Q: The target is a thiol-disulfide isomerase, or thioredoxin, from Pseudomonadales: MLNIWATWCLPCREEMPTLDSLQAQLGGEQFEVVALSVDHAGISVVEKFYRKTGIQHLRQYIDPSTLATSTLGIEGVPTTLLIDHNGREIGRLVGAAEWDSPAMMDLMTRAIDGIRN

The starting antibody Fv, numbered sequentially along each chain, is: VH: QVQLVQSGAEVKKPGSSVKVSCKASGGKLEFFLISWVRQAPGQGLEWMGWIMADDGKTNYAQKFQGRVIITADESSNTAYMELNSLKSEDTAVYYCAKIKHGYGLGDRKPGNMYMAIWGQGTMVTVSS VL: DIVLTQTPLSLPVSLGDQASISCRSSQSLLNSNGNNLLHWYLQKPGQSPKLLIYKASNRASGVPDRFSGSGSGTDFTLKISRVEAEDLGVYFCSQMSYDQPSTFGAGTKLELK

Backbone model:
Amino acid sequence: MLNIWATWCLPCREEMPTLDSLQAQLGGEQFEVVALSVDHAGISVVEKFYRKTGIQHLRQYIDPSTLATSTLGIEGVPTTLLIDHNGREIGRLVGAAEWDSPAMMDLMTRAIDGIRN
Amino acid sequence: QVQLVQSGAEVKKPGSSVKVSCKASGGKLEFFLISWVRQAPGQGLEWMGWIMADDGKTNYAQKFQGRVIITADESSNTAYMELNSLKSEDTAVYYCAKIKHGYGLGDRKPGNMYMAIWGQGTMVTVSS
Amino acid sequence: DIVLTQTPLSLPVSLGDQASISCRSSQSLLNSNGNNLLHWYLQKPGQSPKLLIYKASNRASGVPDRFSGSGSGTDFTLKISRVEAEDLGVYFCSQMSYDQPSTFGAGTKLELK
Repeated sequence: MLNIWATWCLPCREEMPTLDSLQAQLGGEQFEVVALSVDHAGISVVEKFYRKTGIQHLRQYIDPSTLATSTLGIEGVPTTLLIDHNGREIGRLVGAAEWDSPAMMDLMTRAIDGIRN
Repeated sequence: QVQLVQSGAEVKKPGSSVKVSCKASGGKLEFFLISWVRQAPGQGLEWMGWIMADDGKTNYAQKFQGRVIITADESSNTAYMELNSLKSEDTAVYYCAKIKHGYGLGDRKPGNMYMAIWGQGTMVTVSS
Repeated sequence: DIVLTQTPLSLPVSLGDQASISCRSSQSLLNSNGNNLLHWYLQKPGQSPKLLIYKASNRASGVPDRFSGSGSGTDFTLKISRVEAEDLGVYFCSQMSYDQPSTFGAGTKLELK
């Protein structure tokens, strides 16, 4: 799962704890939440946000050049892509979500189990 | 899940003011864009304004400019709408609503905005 | 301000009927990203408005698939394929953006014949 976000983006900040929770519960060899920041100010603003918010399970990733966003056709934040083991985009959601909701957890668990089988 | 709970009904005299509260739960108000909408009895919906709760930036409908003050208090997780110099035509149900939005990469302005979650409404009656 | 004109203002139906509600905007609601910033709300009797359709054609969570929205630019339609009793109430179209005052249509009352 690839999430495109920025520290200045209010709905991004709102959903980030739910992404951390999803990573904590489902992260492993088959699944990772990659929260990729587009902040131009560098990794230090991401680190400050993680510390202030108490993010514990998400790794810190940054693409200040916005090369990944251009390549993937990202027009805004937050945007979340579901990517398979071959690097193919199999789903996209524009906007914030409650990523650790029972419905979302069930959906992601089914996707992971489909890979193992 | 986010919920918005508003203060109770109020009866006011012409020329006075009313301040309606909108308390958020299931989320932090500092991340919200809150809209205020009113509905006179038997009438349609009328947008009054919104607030970006993080920096206090507001946008008011022209009709209410100078009479409406929308504020947000992060410590109580509550937004407020104050309407001054009340008239009988201000008798209405007042709603708060959370605006769902995103940001474009270029201009950092809220976009794709719509009122996704509504409070239960507060009846304000203005009578002499 | 952007004026939204809804037709009809009253729509009497029998249960199981198709229903169609029109919303016309005085200005195009199509943004530079190809999104139509027109939304539909349902207000059931004694309740607050609830989001039904956002960005012209997207159903909100929990909205049955008998509701569909269509249109682009200035002309928009909400359709109900088979009206149920829980669908009765007033339907409002609305537009909202950062740089413009938000406005609503006058509403369409969906009621039993």

A: All structures and outcomes here are computed predictions, not measurements.

Q: Is the heavy-chain G102L variant predicted to hold the target as well as the starting design?

A: Yes, and even better, so it becomes the baseline. In CDR-H3, Gly102 only grazes target Pro11 and Val77, while leucine also brushes Gly76, Pro78 and Val94, plausibly suiting this nonpolar patch. Heavy-chain Tyr103 gains target Leu10, heavy-chain Leu105 shifts from target Gly76 to Val77, and light-chain Asn35 now hydrogen-bonds to target Glu75.

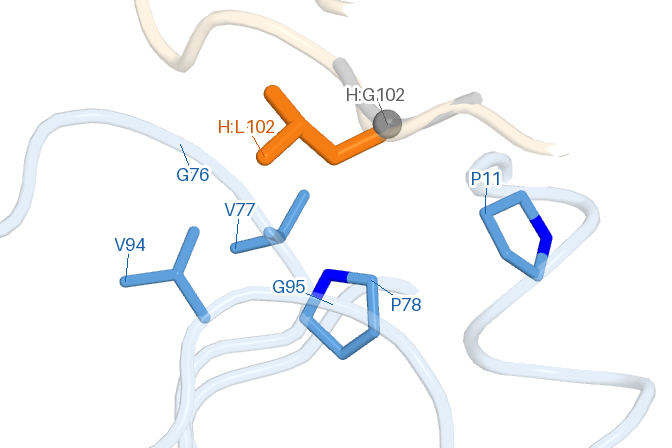
Heavy-chain G102L near target Pro11, Val77 and Val94, with the old residue gray, the new one orange and the target blue. The close-ups each come from a single predicted structure, whose polar contacts are dashed; only those that persist from model to model count as bonds in the text.

Q: Will the target be bound less tightly after heavy-chain F31E/D54L?

A: Yes, far less tightly in the prediction, so the baseline stays. Phe31 in CDR-H1 rests against target Arg13 and Glu14, and Asp54 in CDR-H2 against target Leu10. The variant cannot be placed reliably. A new negative charge near target Glu14 may be unfavorable, but neither mutation is tested alone.

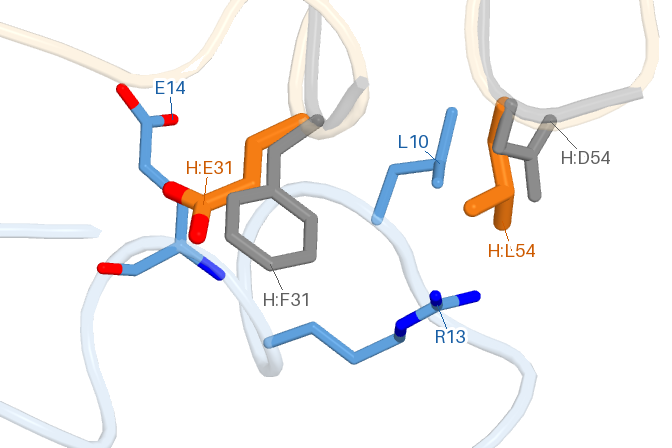
Heavy-chain F31E/D54L laid onto the baseline's pose, beside target Leu10, Arg13 and Glu14.

Q: Does heavy-chain L105F with light-chain N35F help or hurt?

A: It hurts predicted binding, and both are dropped. Heavy-chain Leu105 contacts target Thr69 and Val77, and phenylalanine adds Val38, Ile74, Glu75 and Gly76. In CDR-L1, however, Phe35 merely leans on target Glu75, where asparagine makes a hydrogen bond. Depriving that carboxylate of a polar partner may outweigh the added packing.

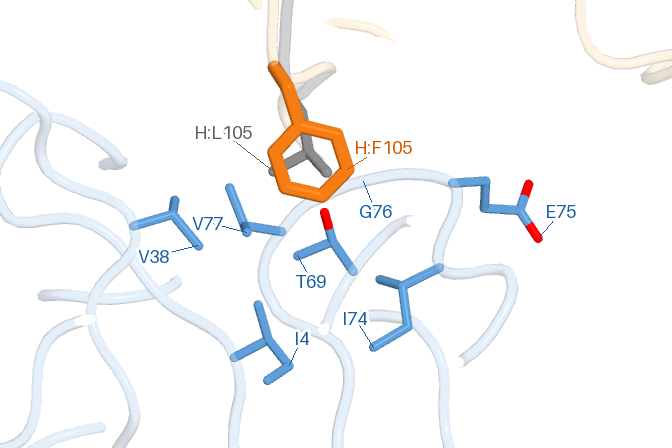
Heavy-chain L105F among target Val38, Thr69, Ile74, Glu75 and Val77.

Q: Is heavy-chain K28R harmful or helpful to the complex?

A: Neither; it is predicted to be roughly neutral and is not kept. This CDR-H1 swap preserves the charge, and neither side chain makes lasting contact with the target.

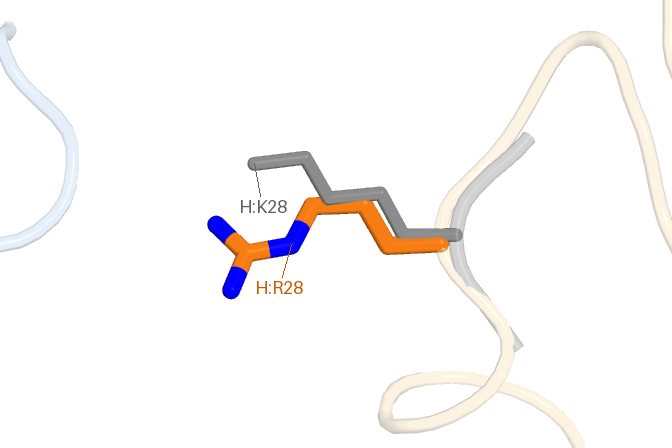
Heavy-chain K28R, with no target residue close enough to draw.

Q: Does the heavy-chain K100R variant still hold on as well as the baseline?

A: Yes, about as well in the prediction, and lysine stays. Lys100 in CDR-H3 just skims target Ala96. Arginine hydrogen-bonds to that residue's backbone and lies against target Gly95, yet these contacts bring no clear benefit.

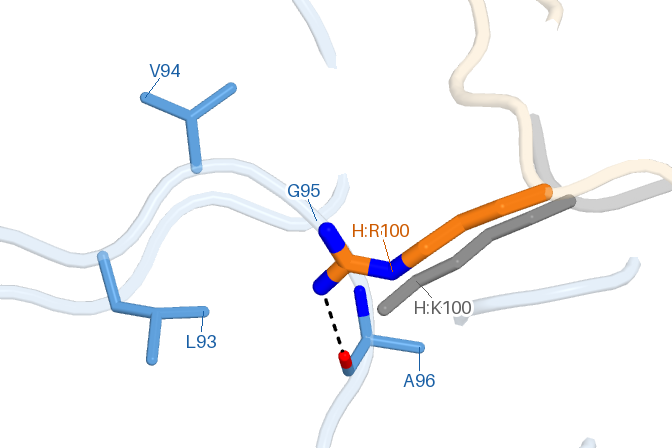
Heavy-chain K100R beside target Gly95 and Ala96.

Q: Will binding be looser after heavy-chain F32I/Y103P?

A: Yes, it is predicted to be much looser, so neither is kept. Heavy-chain Phe32 contacts target Glu14. Heavy-chain Tyr103 covers target Trp8 through Pro11 and forms a backbone hydrogen bond with target Val77. Proline lacks an amide hydrogen and restricts the loop, which could break that pairing, but the variant has no dependable pose to confirm this.

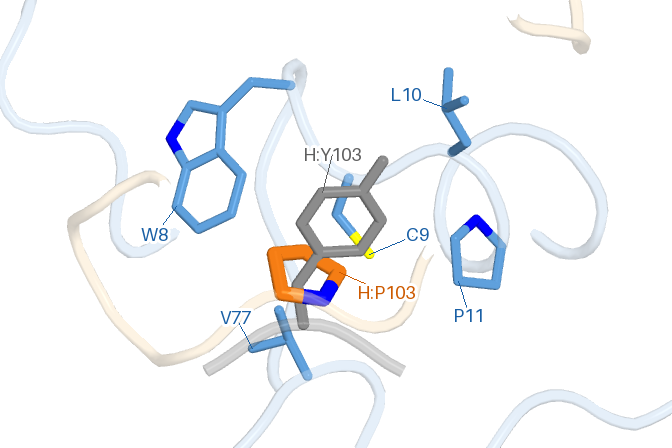
Heavy-chain Y103P near target Trp8, Cys9, Pro11 and Val77.

Q: Does heavy-chain G104A help or hurt?

A: It hurts modelled binding, so glycine stays. Gly104 lightly touches target Trp8, Glu75 and Gly76, and alanine loses Trp8. Heavy-chain Leu105 gains a backbone hydrogen bond with target Glu75 but leaves Val77, while light-chain Asn35 loses its bond to target Glu75. The rearrangement seems to cost more than it returns.

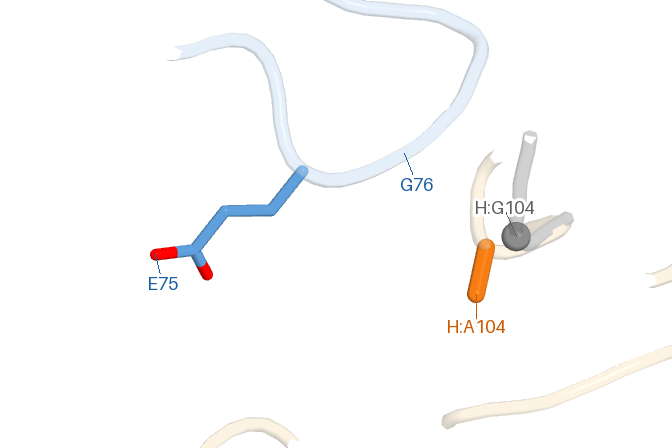
Heavy-chain G104A beside target Glu75 and Gly76.

Q: Is heavy-chain Y103S/G111Y harmful or helpful?

A: Helpful, by prediction, and this design becomes the baseline. Ser103 gives up tyrosine's packing against target Trp8, Leu10 and Pro11 but keeps Cys9 and the backbone bond with Val77. Heavy-chain Tyr111, replacing an unengaged glycine, lies against target Gly76 and hydrogen-bonds to the backbone there and at Glu75. Heavy-chain Leu102 settles onto target Val94, while light-chain Asn35 loses its hydrogen bond. The new tyrosine may compensate for the old, though the mutations' effects cannot be separated.

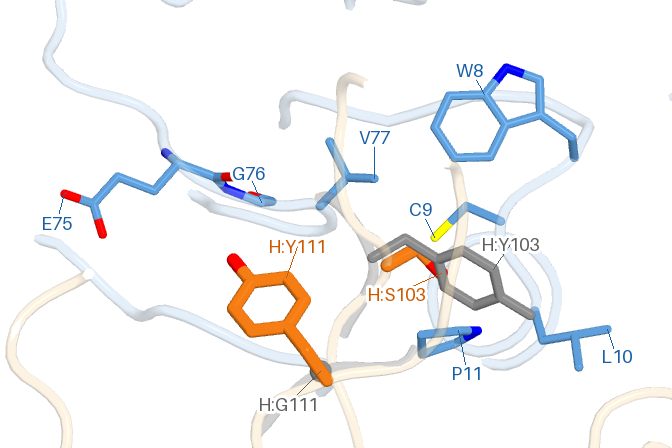
Heavy-chain Y103S/G111Y with target Trp8, Cys9, Glu75, Gly76 and Val77.

Q: Does the heavy-chain G104S variant hold the target as well as before?

A: Yes, it is predicted to hold even better, and it is carried forward. Serine keeps glycine's light touch on target Trp8 and also brushes Glu75. Heavy-chain Leu105 gains packing against target Trp8 and a backbone bond with Glu75, which loses its bond to heavy-chain Tyr111. Heavy-chain Glu30 adds a salt bridge to target Lys52. The benefit looks indirect, and because alanine is judged on a different baseline, the contrast need not come from serine's hydroxyl.

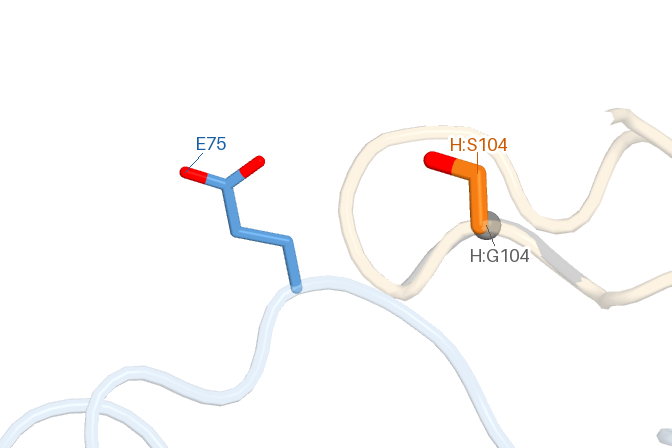
Heavy-chain G104S beside target Glu75.

Q: Will the target be bound less tightly after heavy-chain F32L/K100R/G106K?

A: No, more tightly in the prediction, making this the baseline. Leu32 preserves phenylalanine's contact with target Glu14, and neighboring heavy-chain Phe31 gains target Phe49. Heavy-chain Arg100 again turns a glancing contact into a hydrogen bond to the target Ala96 backbone. Heavy-chain position 106 has no stable contact before or after. K100R alone is neutral on an earlier baseline, so the source of the gain is unclear.

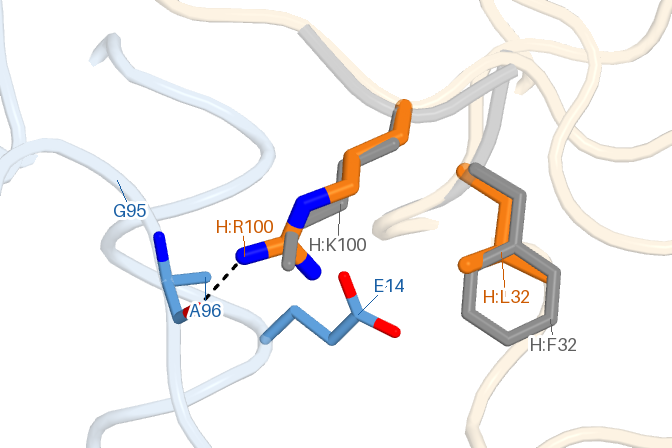
Heavy-chain F32L/K100R with target Glu14, Gly95 and Ala96.

Q: Does heavy-chain K98L help or hurt?

A: It hurts predicted affinity and is dropped. Lys98 in CDR-H3 forms a salt bridge with target Glu14, whereas uncharged leucine finds no steady partner. Heavy-chain Arg100 also loses its bond to target Ala96. A positive charge appears useful here.

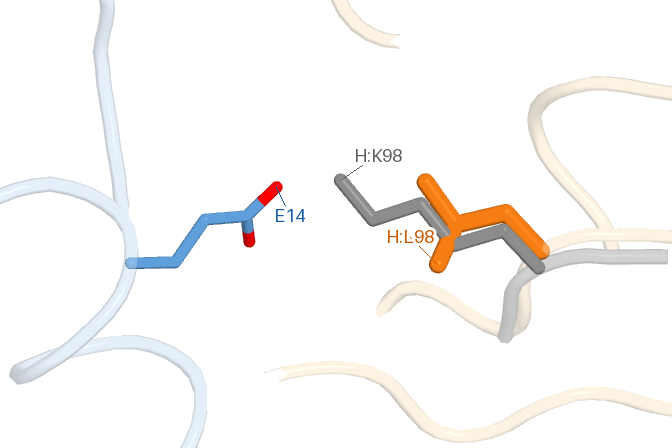
Heavy-chain K98L near target Glu14.

Q: Is heavy-chain L102R harmful or helpful to the complex?

A: Harmful, as modelled, so leucine stays. Arginine retains leucine's contact with target Val94, adds Gly76 and Gly95, and hydrogen-bonds to Thr79 and the Gly76 backbone. Those gains do not explain the result. Perhaps stripping water from a charged group in this largely nonpolar spot costs too much.

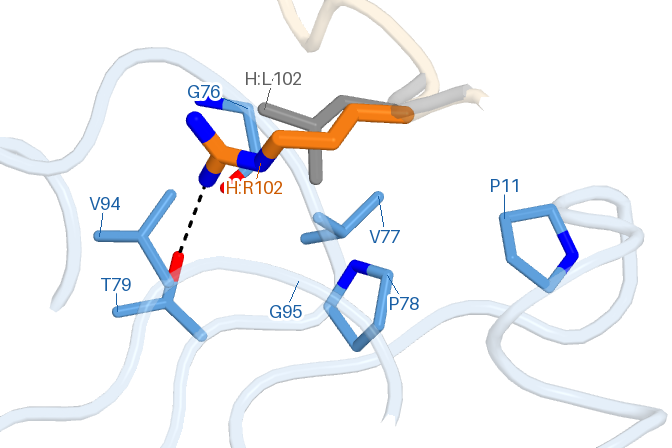
Heavy-chain L102R among target Gly76, Thr79, Val94 and Gly95.

Q: Does heavy-chain D54Y/R100I/R108L hold on as well as the baseline?

A: No, it is predicted to hold far less well and is set aside. Tyr54 contacts target Leu10 and Arg13 but loses the salt bridge that aspartate makes with Arg13 in this baseline. Heavy-chain Ile100 loses the bond to target Ala96. Heavy-chain Leu108 rests on target Trp8 as arginine does, and heavy-chain Ser103 joins it there. Losing the polar interactions is a plausible cause, though no single mutation can be blamed.

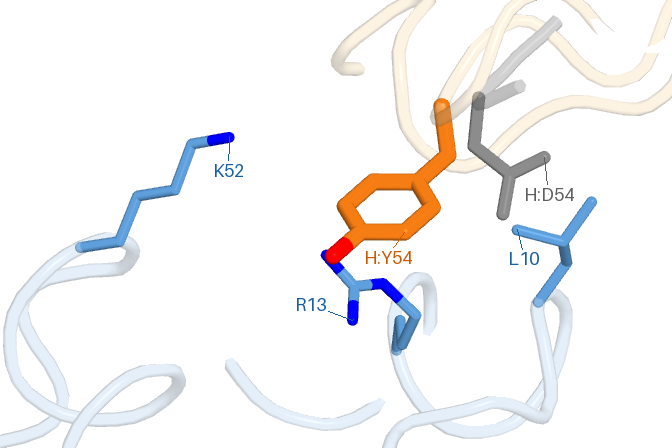
Heavy-chain D54Y near target Leu10, Arg13 and Lys52.

Q: Will the target be held less tightly after heavy-chain H101I/L105Y?

A: Yes, predicted binding is far weaker, and the baseline stands. Ile101 keeps histidine's contact with target Pro11. Heavy-chain Tyr105 retains target Thr69 and Glu75 and reaches Thr66, but loses Trp8, Ile74, Val77 and the backbone bond with Glu75. Heavy-chain Phe31 and Ser103 also lose target Phe49 and Cys9, respectively. Tyrosine may fit leucine's niche poorly, although H101I could contribute.

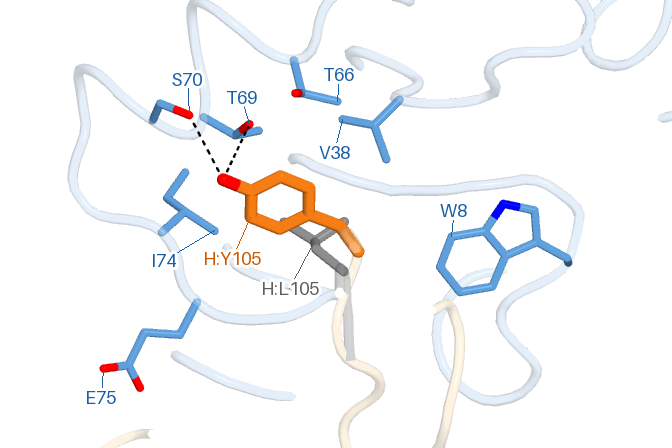
Heavy-chain L105Y among target Trp8, Thr66, Thr69, Ile74 and Glu75.

Q: Which design is best overall?

A: The one carrying heavy-chain F32L/K100R/G102L/Y103S/G104S/G106K/G111Y. It is predicted to bind far better than the start, with a confidently modelled interface. Its sequence is: VH: QVQLVQSGAEVKKPGSSVKVSCKASGGKLEFLLISWVRQAPGQGLEWMGWIMADDGKTNYAQKFQGRVIITADESSNTAYMELNSLKSEDTAVYYCAKIRHLSSLKDRKPYNMYMAIWGQGTMVTVSS VL: DIVLTQTPLSLPVSLGDQASISCRSSQSLLNSNGNNLLHWYLQKPGQSPKLLIYKASNRASGVPDRFSGSGSGTDFTLKISRVEAEDLGVYFCSQMSYDQPSTFGAGTKLELK

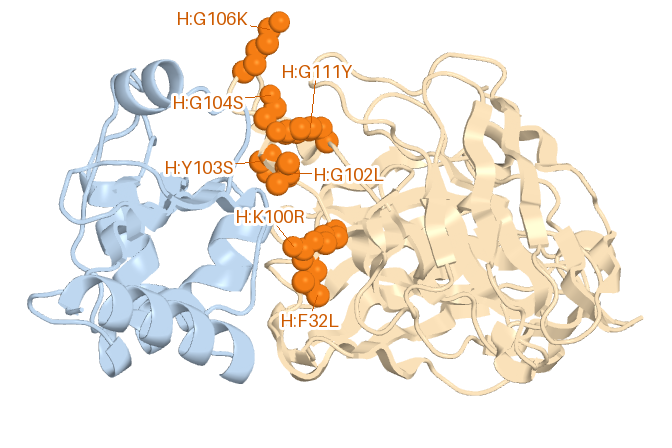
The final complex, with the target pale blue, the binder pale orange and side chains that differ from the start as orange spheres.

Q: What does this target want from a binder?

A: The predictions favor a heavy-chain interface led by CDR-H3. Leucine suits position 102, against target Val94, and position 105, against target Trp8, Ile74 and Val77. The target's backbone from Glu75 to Val77 offers hydrogen bonds to heavy-chain Ser103, Leu105 and Tyr111, and position 103 can be small, at least alongside Tyr111.

They also favor complementary charges: heavy-chain Glu30 and Asp54 facing target Arg13, and heavy-chain Lys98 facing target Glu14, with heavy-chain Phe31 and Leu32 supplying nonpolar packing nearby.

They disfavor arginine at heavy-chain 102 and losing the Lys98 salt bridge. Judging only from combined mutations, they also caution against aromatic rings at heavy-chain 105, proline at 103 and hydrophobic replacements for Asp54. Extra contacts alone do not ensure tighter predicted binding.